# Substitutions in a minibinder against a DUF6985 protein

The site on this DUF6985 domain-containing protein from Gammaproteobacteria posed a problem of mixed chemistry. Its strands and loops placed oily side chains among charged ones, so a binder had to cover nonpolar surface while accommodating groups that prefer water. All binding effects described here, like the structures behind them, were predicted by computation and not measured in a laboratory.

Target sequence: MELIRNLDDANMGEVYWRLYRRYISLFIENEADDAYAWRCARALDELDDAVIERLCAASLRYRAARLERLGESAEEVAPARGVLERIEPGELIVPDPEQGDEAVIHLSLNCEWDREHGMEWIVRGGEVLYVGPFHGEDPWRDFTVKEPWNYA

Starting minibinder, 85 residues: MSSENIPPENKEEIERLEELLEAMLEQREYQRETGDYGSGSEVLENTTLEDVLANPDPESLLPGFNYPQLGELIFAARAKIRELQ

Predicted starting complex, target first:
Amino acid sequence: MELIRNLDDANMGEVYWRLYRRYISLFIENEADDAYAWRCARALDELDDAVIERLCAASLRYRAARLERLGESAEEVAPARGVLERIEPGELIVPDPEQGDEAVIHLSLNCEWDREHGMEWIVRGGEVLYVGPFHGEDPWRDFTVKEPWNYA
Amino acid sequence: MSSENIPPENKEEIERLEELLEAMLEQREYQRETGDYGSGSEVLENTTLEDVLANPDPESLLPGFNYPQLGELIFAARAKIRELQ
Repeated sequence: MELIRNLDDANMGEVYWRLYRRYISLFIENEADDAYAWRCARALDELDDAVIERLCAASLRYRAARLERLGESAEEVAPARGVLERIEPGELIVPDPEQGDEAVIHLSLNCEWDREHGMEWIVRGGEVLYVGPFHGEDPWRDFTVKEPWNYA
Repeated sequence: MSSENIPPENKEEIERLEELLEAMLEQREYQRETGDYGSGSEVLENTTLEDVLANPDPESLLPGFNYPQLGELIFAARAKIRELQ
């Protein structure tokens, strides 16, 4: 199974995501080279279960907050990993590197509870930094002060 | 690999898909440049590539998709083009 495939001249390609057992879109920003793209793709491939559980729990907090704002009751999702069935993975975004060769997992996704905004996941160094509506967050910014829309 | 390898019956469909793909990439670039990543339309919720192509003016739908939705459509369009070749 080739991790990255079909890379083209527009910096678009496809990356295999083991969690979902399928290829998703890959986008590589202008200053990121192929070696850095491979490091980010490998970080996605190597996501461990503890990080995945934290991503799922945060996604459920996003879901709960969105449904509450809409005045809707939430069907229980247990275990938290069951939320993956309500998420459609979209794209791994490989940013221009800003911290040496440190990999980042930056994902755009769709989700059942907020089709209008979608969802964004950012993970660096095994830390879940952002889970929330897709805003095009800078993956290199400081996430220690959480905005109300960051459910990480 | 030359364009002569494309089955003649698929050439028009591939051209339509390539035009749509170009427009989707331009819309995505606009979203990245402006920081306006869109709000998906409720009408376009769950819209597939096939639904977009069935529209008489597929490019008119593109501003209604958010960034993640366009990503899914771009993936599907690229895959379909490869399938037809």

Each round made one substitution in the incumbent, the best binder design so far, and was judged against it.

## Round 1: F to Y at position 75

F to Y at position 75, in the binder's helix 4, left the ranking about the same. Both rings lay against target E14, Y23, I24 and S25. Tyrosine added a hydrogen bond to the target's Y23 backbone, perhaps only repaying the cost of taking its hydroxyl out of water. F75 stayed.

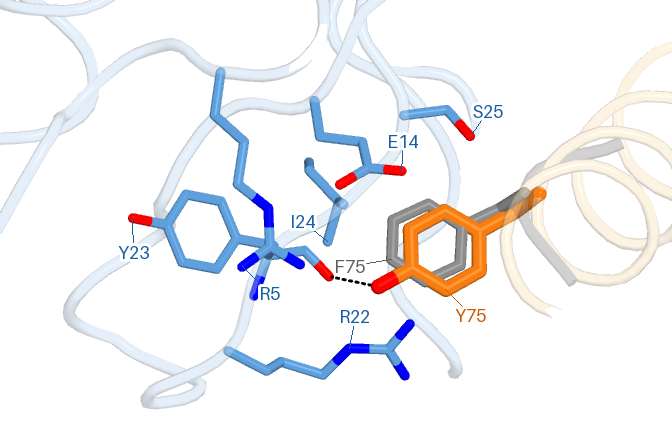
F (gray) to Y (orange) at position 75, with target residues including E14, Y23, I24 and S25 in blue. Only one of the repeated predictions is pictured each time, with dashes for its possible hydrogen bonds; a bond that most other predictions lack is treated as absent in the text.

## Round 2: E to Y at position 45

E to Y at loop position 45 was predicted to improve binding and was carried forward. Glutamate had formed a salt bridge with target R115. Tyrosine still rested against that arginine, while binder E42 took over the bridge, so the loop shed a negative charge without leaving its partner unpaired.

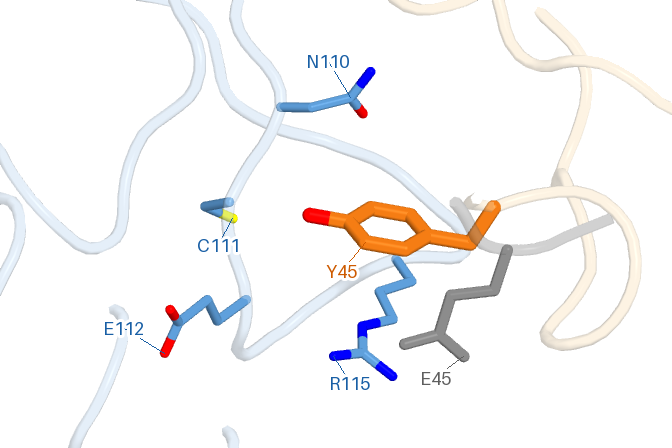
E to Y at position 45, with target N110, E112 and R115.

## Round 3: R to L at position 78

R to L at position 78 in helix 4 ranked lower and was dropped. Arginine had touched target M12, paired with D8 and hydrogen-bonded to the N6 backbone. Leucine kept only the methionine contact, suggesting that nonpolar bulk could not replace arginine's charged, hydrogen-bonding tip.

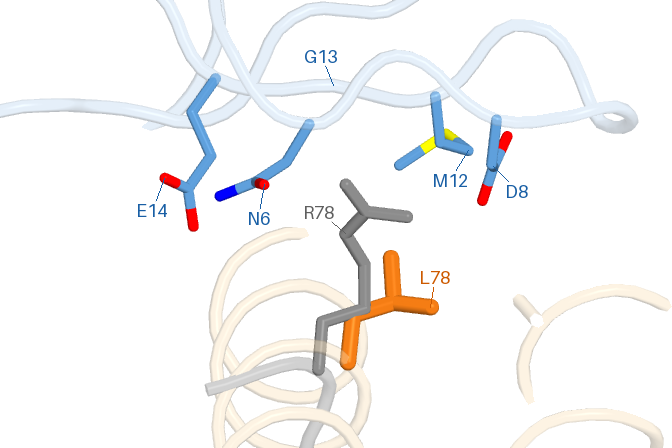
R to L at position 78, with target N6, D8 and M12.

## Round 4: Y to Q at position 37

The predicted effect of Y to Q at loop position 37 was negative, so Y37 remained. Its ring had covered target F134, H135 and G136. Glutamine instead hydrogen-bonded to the target backbone at H117 and F134, while binder G40 and N66 lost their bonds to target E116. The new bonds apparently did not offset the losses.

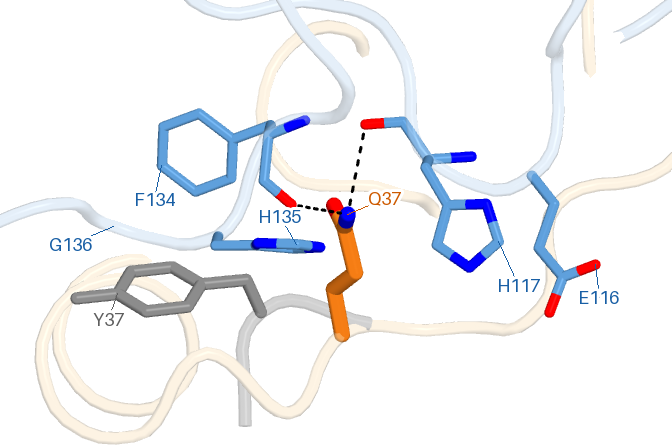
Y to Q at position 37, with target H117, F134, H135 and G136.

## Round 5: Y to N at position 45

Y to N at position 45 was computed to be roughly neutral, and Y45 was retained. Asparagine also lay against target R115, although binder E42 lost its salt bridge. Neither the ring nor that bridge therefore seemed essential. Round 2's gain may have come from removing a negative charge near an acidic stretch of the target.

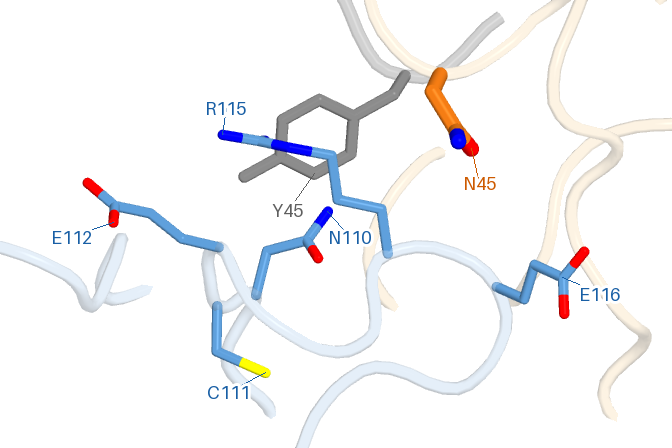
Y to N at position 45, with target E112, R115 and E116.

## Round 6: R to H at position 82

R to H at position 82 in helix 4 ranked about level with the incumbent and was not adopted. Histidine preserved contact with target N6 but gave up arginine's salt bridge to target E14. It also removed a positive charge from beside target R5, so lost attraction and relieved repulsion may have cancelled.

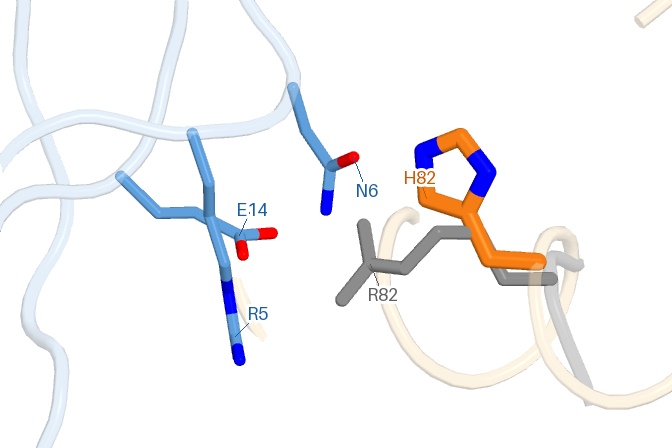
R to H at position 82, with target R5, N6 and E14.

## Round 7: Y to T at position 37

Y to T at position 37 was predicted to impair binding and was discarded. Short, branched threonine reached target F134 but not H135 or G136. As with glutamine, the backbone bond from binder G40 to target E116 disappeared, hinting that the ring also helped position its own loop.

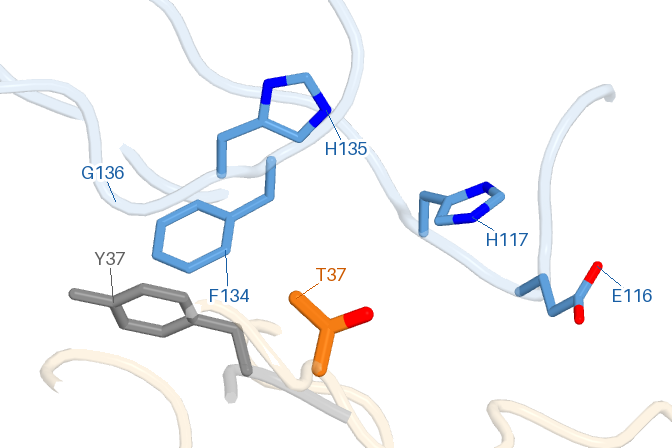
Y to T at position 37, with target E116, F134, H135 and G136.

## Round 8: R to V at position 32

R to V at position 32 in helix 1 made little predicted difference, and the incumbent stood. Arginine had leaned on target F27, whereas valine found no lasting partner on the target. That contact appeared to be dispensable.

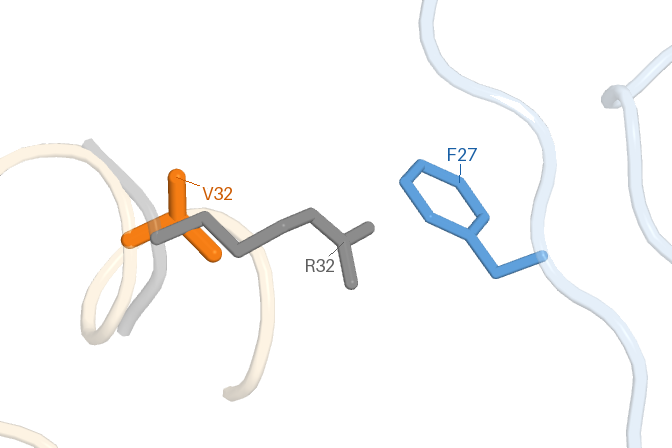
R to V at position 32, with target F27.

## Round 9: R to S at position 82

R to S at position 82 was computed to be unfavorable and was set aside. Serine kept none of arginine's target contacts, and binder E42 lost its bridge to target R115. Since histidine had been tolerated without pairing with target E14, the likelier need was enough size to reach target N6.

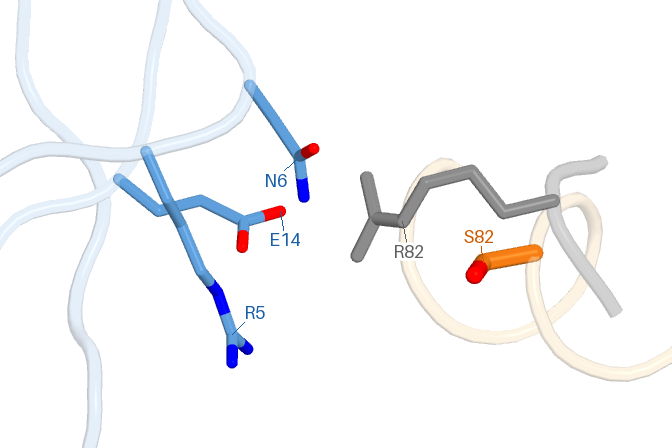
R to S at position 82, with target R5, N6 and E14.

## Round 10: Y to H at position 37

With Y to H at position 37, the design was about as likely to bind, by the model, and tyrosine stayed. Histidine lost target G136 but lay against F134 and H135, hydrogen-bonding to the latter's backbone. Set beside glutamine and threonine, this pointed to a flat aromatic ring as the useful feature.

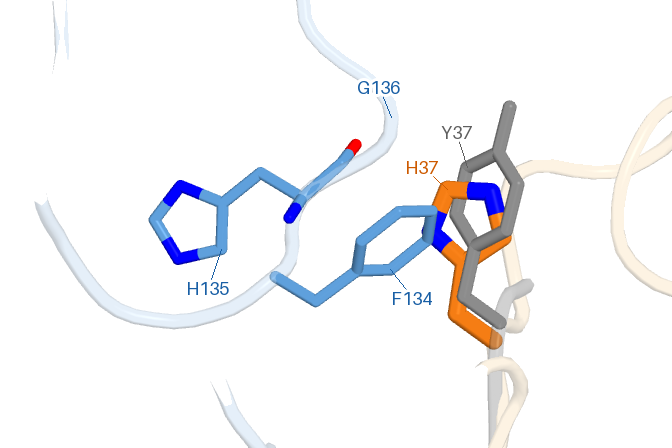
Y to H at position 37, with target F134, H135 and G136.

## Round 11: E to N at position 72

E to N at position 72 in helix 4 ranked higher, giving a new incumbent. Glutamate had hydrogen-bonded to target N110 but pressed its negative charge against target E88. Neutral asparagine only grazed these residues and target P89 and G90. Relief from repulsion probably outweighed the lost bond.

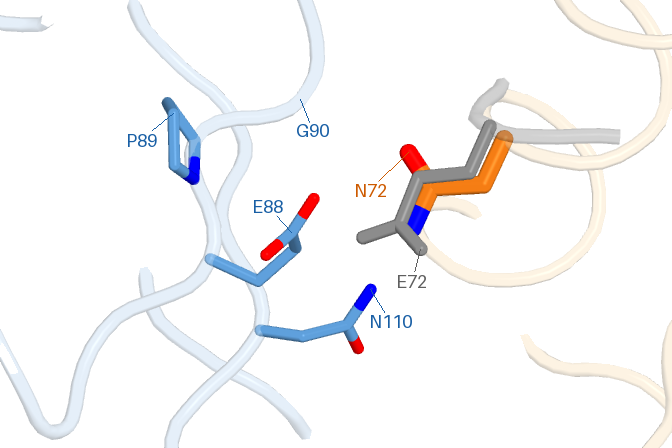
E to N at position 72, with target E88, P89, G90 and N110.

## Round 12: G to A at position 40

G to A at loop position 40 had a positive predicted effect and was kept. In the incumbent, glycine only brushed target E116. Alanine nestled against it and restored the backbone-to-backbone hydrogen bond seen in the starting design, while binder S39 and Y45 also engaged that glutamate. Being less flexible than glycine, alanine may have steadied the loop.

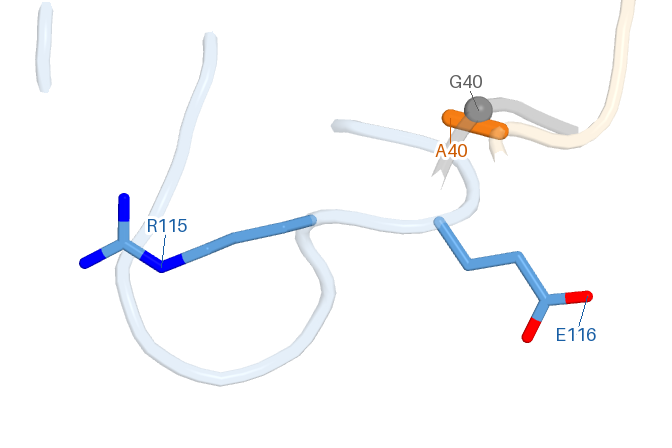
G to A at position 40, with target R115 and E116.

## Round 13: S to I at position 39

S to I at loop position 39 scarcely moved the ranking, so serine remained. Its hydrogen bond to target E116 gave way to nonpolar contact with the same residue. Glutamate offers both a charged tip and a short hydrocarbon stem, which may explain why either side chain served.

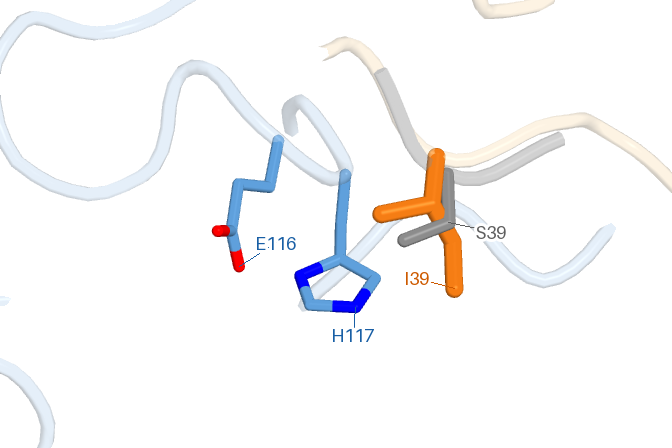
S to I at position 39, with target E116 and H117.

## Round 14: Y to W at position 67

Y to W at position 67 in helix 4 was computed to be about neutral and was not taken up. Tryptophan kept tyrosine's contact with target F134, reached target F27 and hydrogen-bonded to target E91. The contacts did not explain why these additions brought no gain.

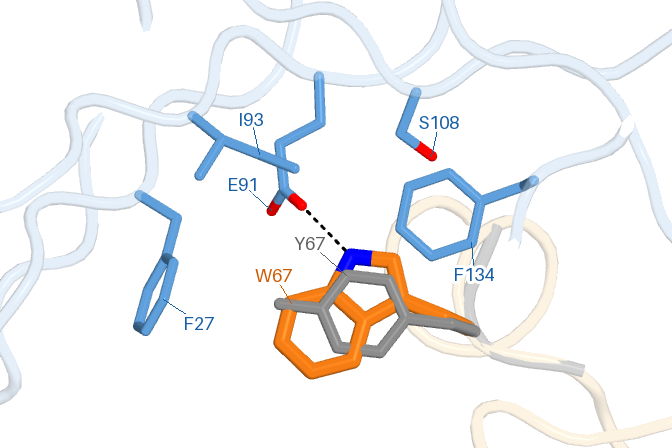
Y to W at position 67, with target F27, E91 and F134.

## Round 15: P to H at position 68

P to H at position 68 in helix 4 made the design far less likely to bind, by the model, and was rejected. Proline had fitted against target S108 and F134. Histidine met target L109 and N110 instead, and binder A40 and Y45 no longer rested on target E116. The larger, polar ring may have disturbed how the binder sat.

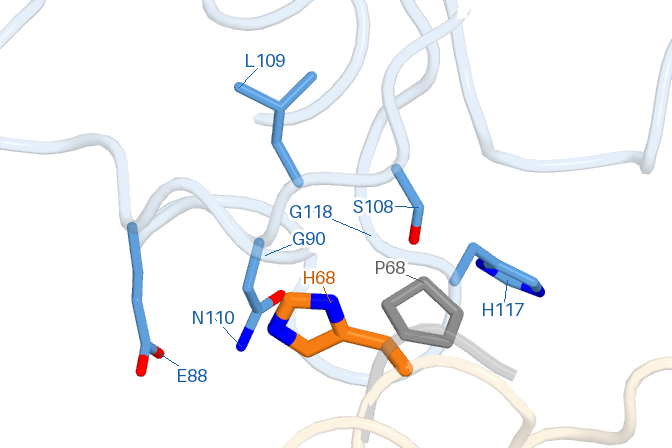
P to H at position 68, with target S108, L109 and N110.

## Round 16: R to E at position 16

R to E at position 16 in helix 1 had no clear predicted effect, and R16 stayed. Neither side chain made sustained contact with the target, which probably explains why reversing the charge mattered so little, even though binder A40 lost its packing against target E116.

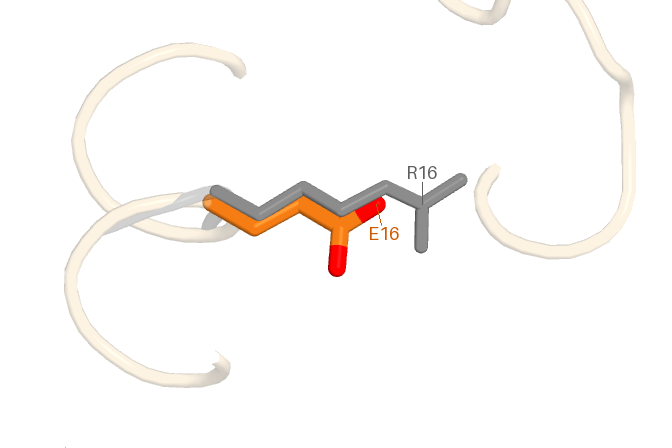
R to E at position 16, with no target residue close enough to be drawn.

## Round 17: A to W at position 40

A to W at position 40 ranked far lower, leaving alanine in place. Tryptophan lost the backbone hydrogen bond to target E116 and merely skimmed that residue, which binder S39 and Y45 also released. The bulky ring probably pushed the loop away, and new contacts from binder R28 and R32 did not compensate.

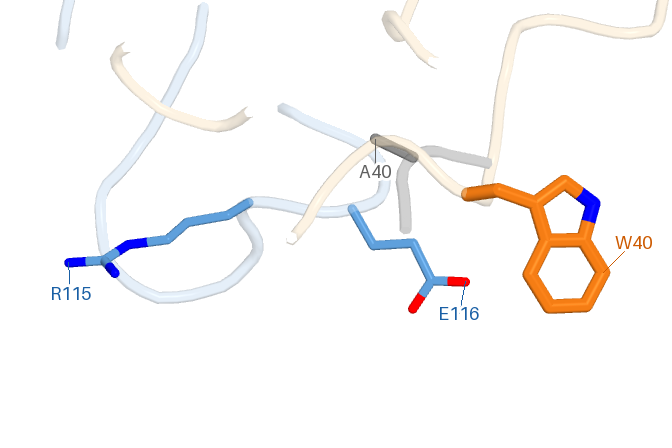
A to W at position 40, with target R115 and E116.

## The final design

The overall best design carried E to Y at position 45, E to N at position 72 and G to A at position 40. It ranked far higher than the start, and its interface was predicted with confidence.

Final sequence: MSSENIPPENKEEIERLEELLEAMLEQREYQRETGDYGSASEVLYNTTLEDVLANPDPESLLPGFNYPQLGNLIFAARAKIRELQ

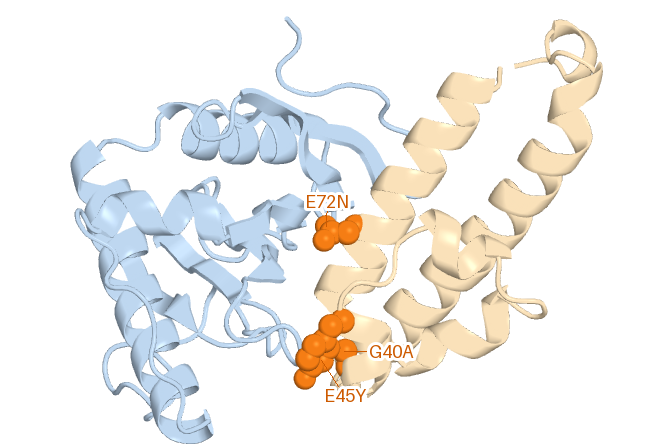
The final complex, with the target pale blue, the binder pale orange and side chains that differ from the start as orange spheres.

## What this target wants from a binder

In the binder's loop, the predictions favored an aromatic ring at position 37, tyrosine or histidine, against target F134 and H135. They preferred alanine at 40, with its backbone bonded to target E116, and an uncharged residue at 45 beside target R115.

Along helix 4, they favored compact proline at 68 against target S108 and F134, and neutral asparagine at 72 near target E88. Arginine suited position 78, where it bonded to target N6 and D8, while 82 seemed to need a side chain long enough to reach target N6. Either aromatic residue tried served at 67 and 75, and positions 16, 32 and 39 tolerated their substitutions.

The predictions weighed most heavily against bulky replacements at 40 and 68. They also disfavored acidic residues at 45 and 72, losing the ring at 37, leucine at 78 and serine at 82. Overall, a close fit and less negative charge near the target's acidic residues appeared to matter more for predicted binding than simply adding contacts.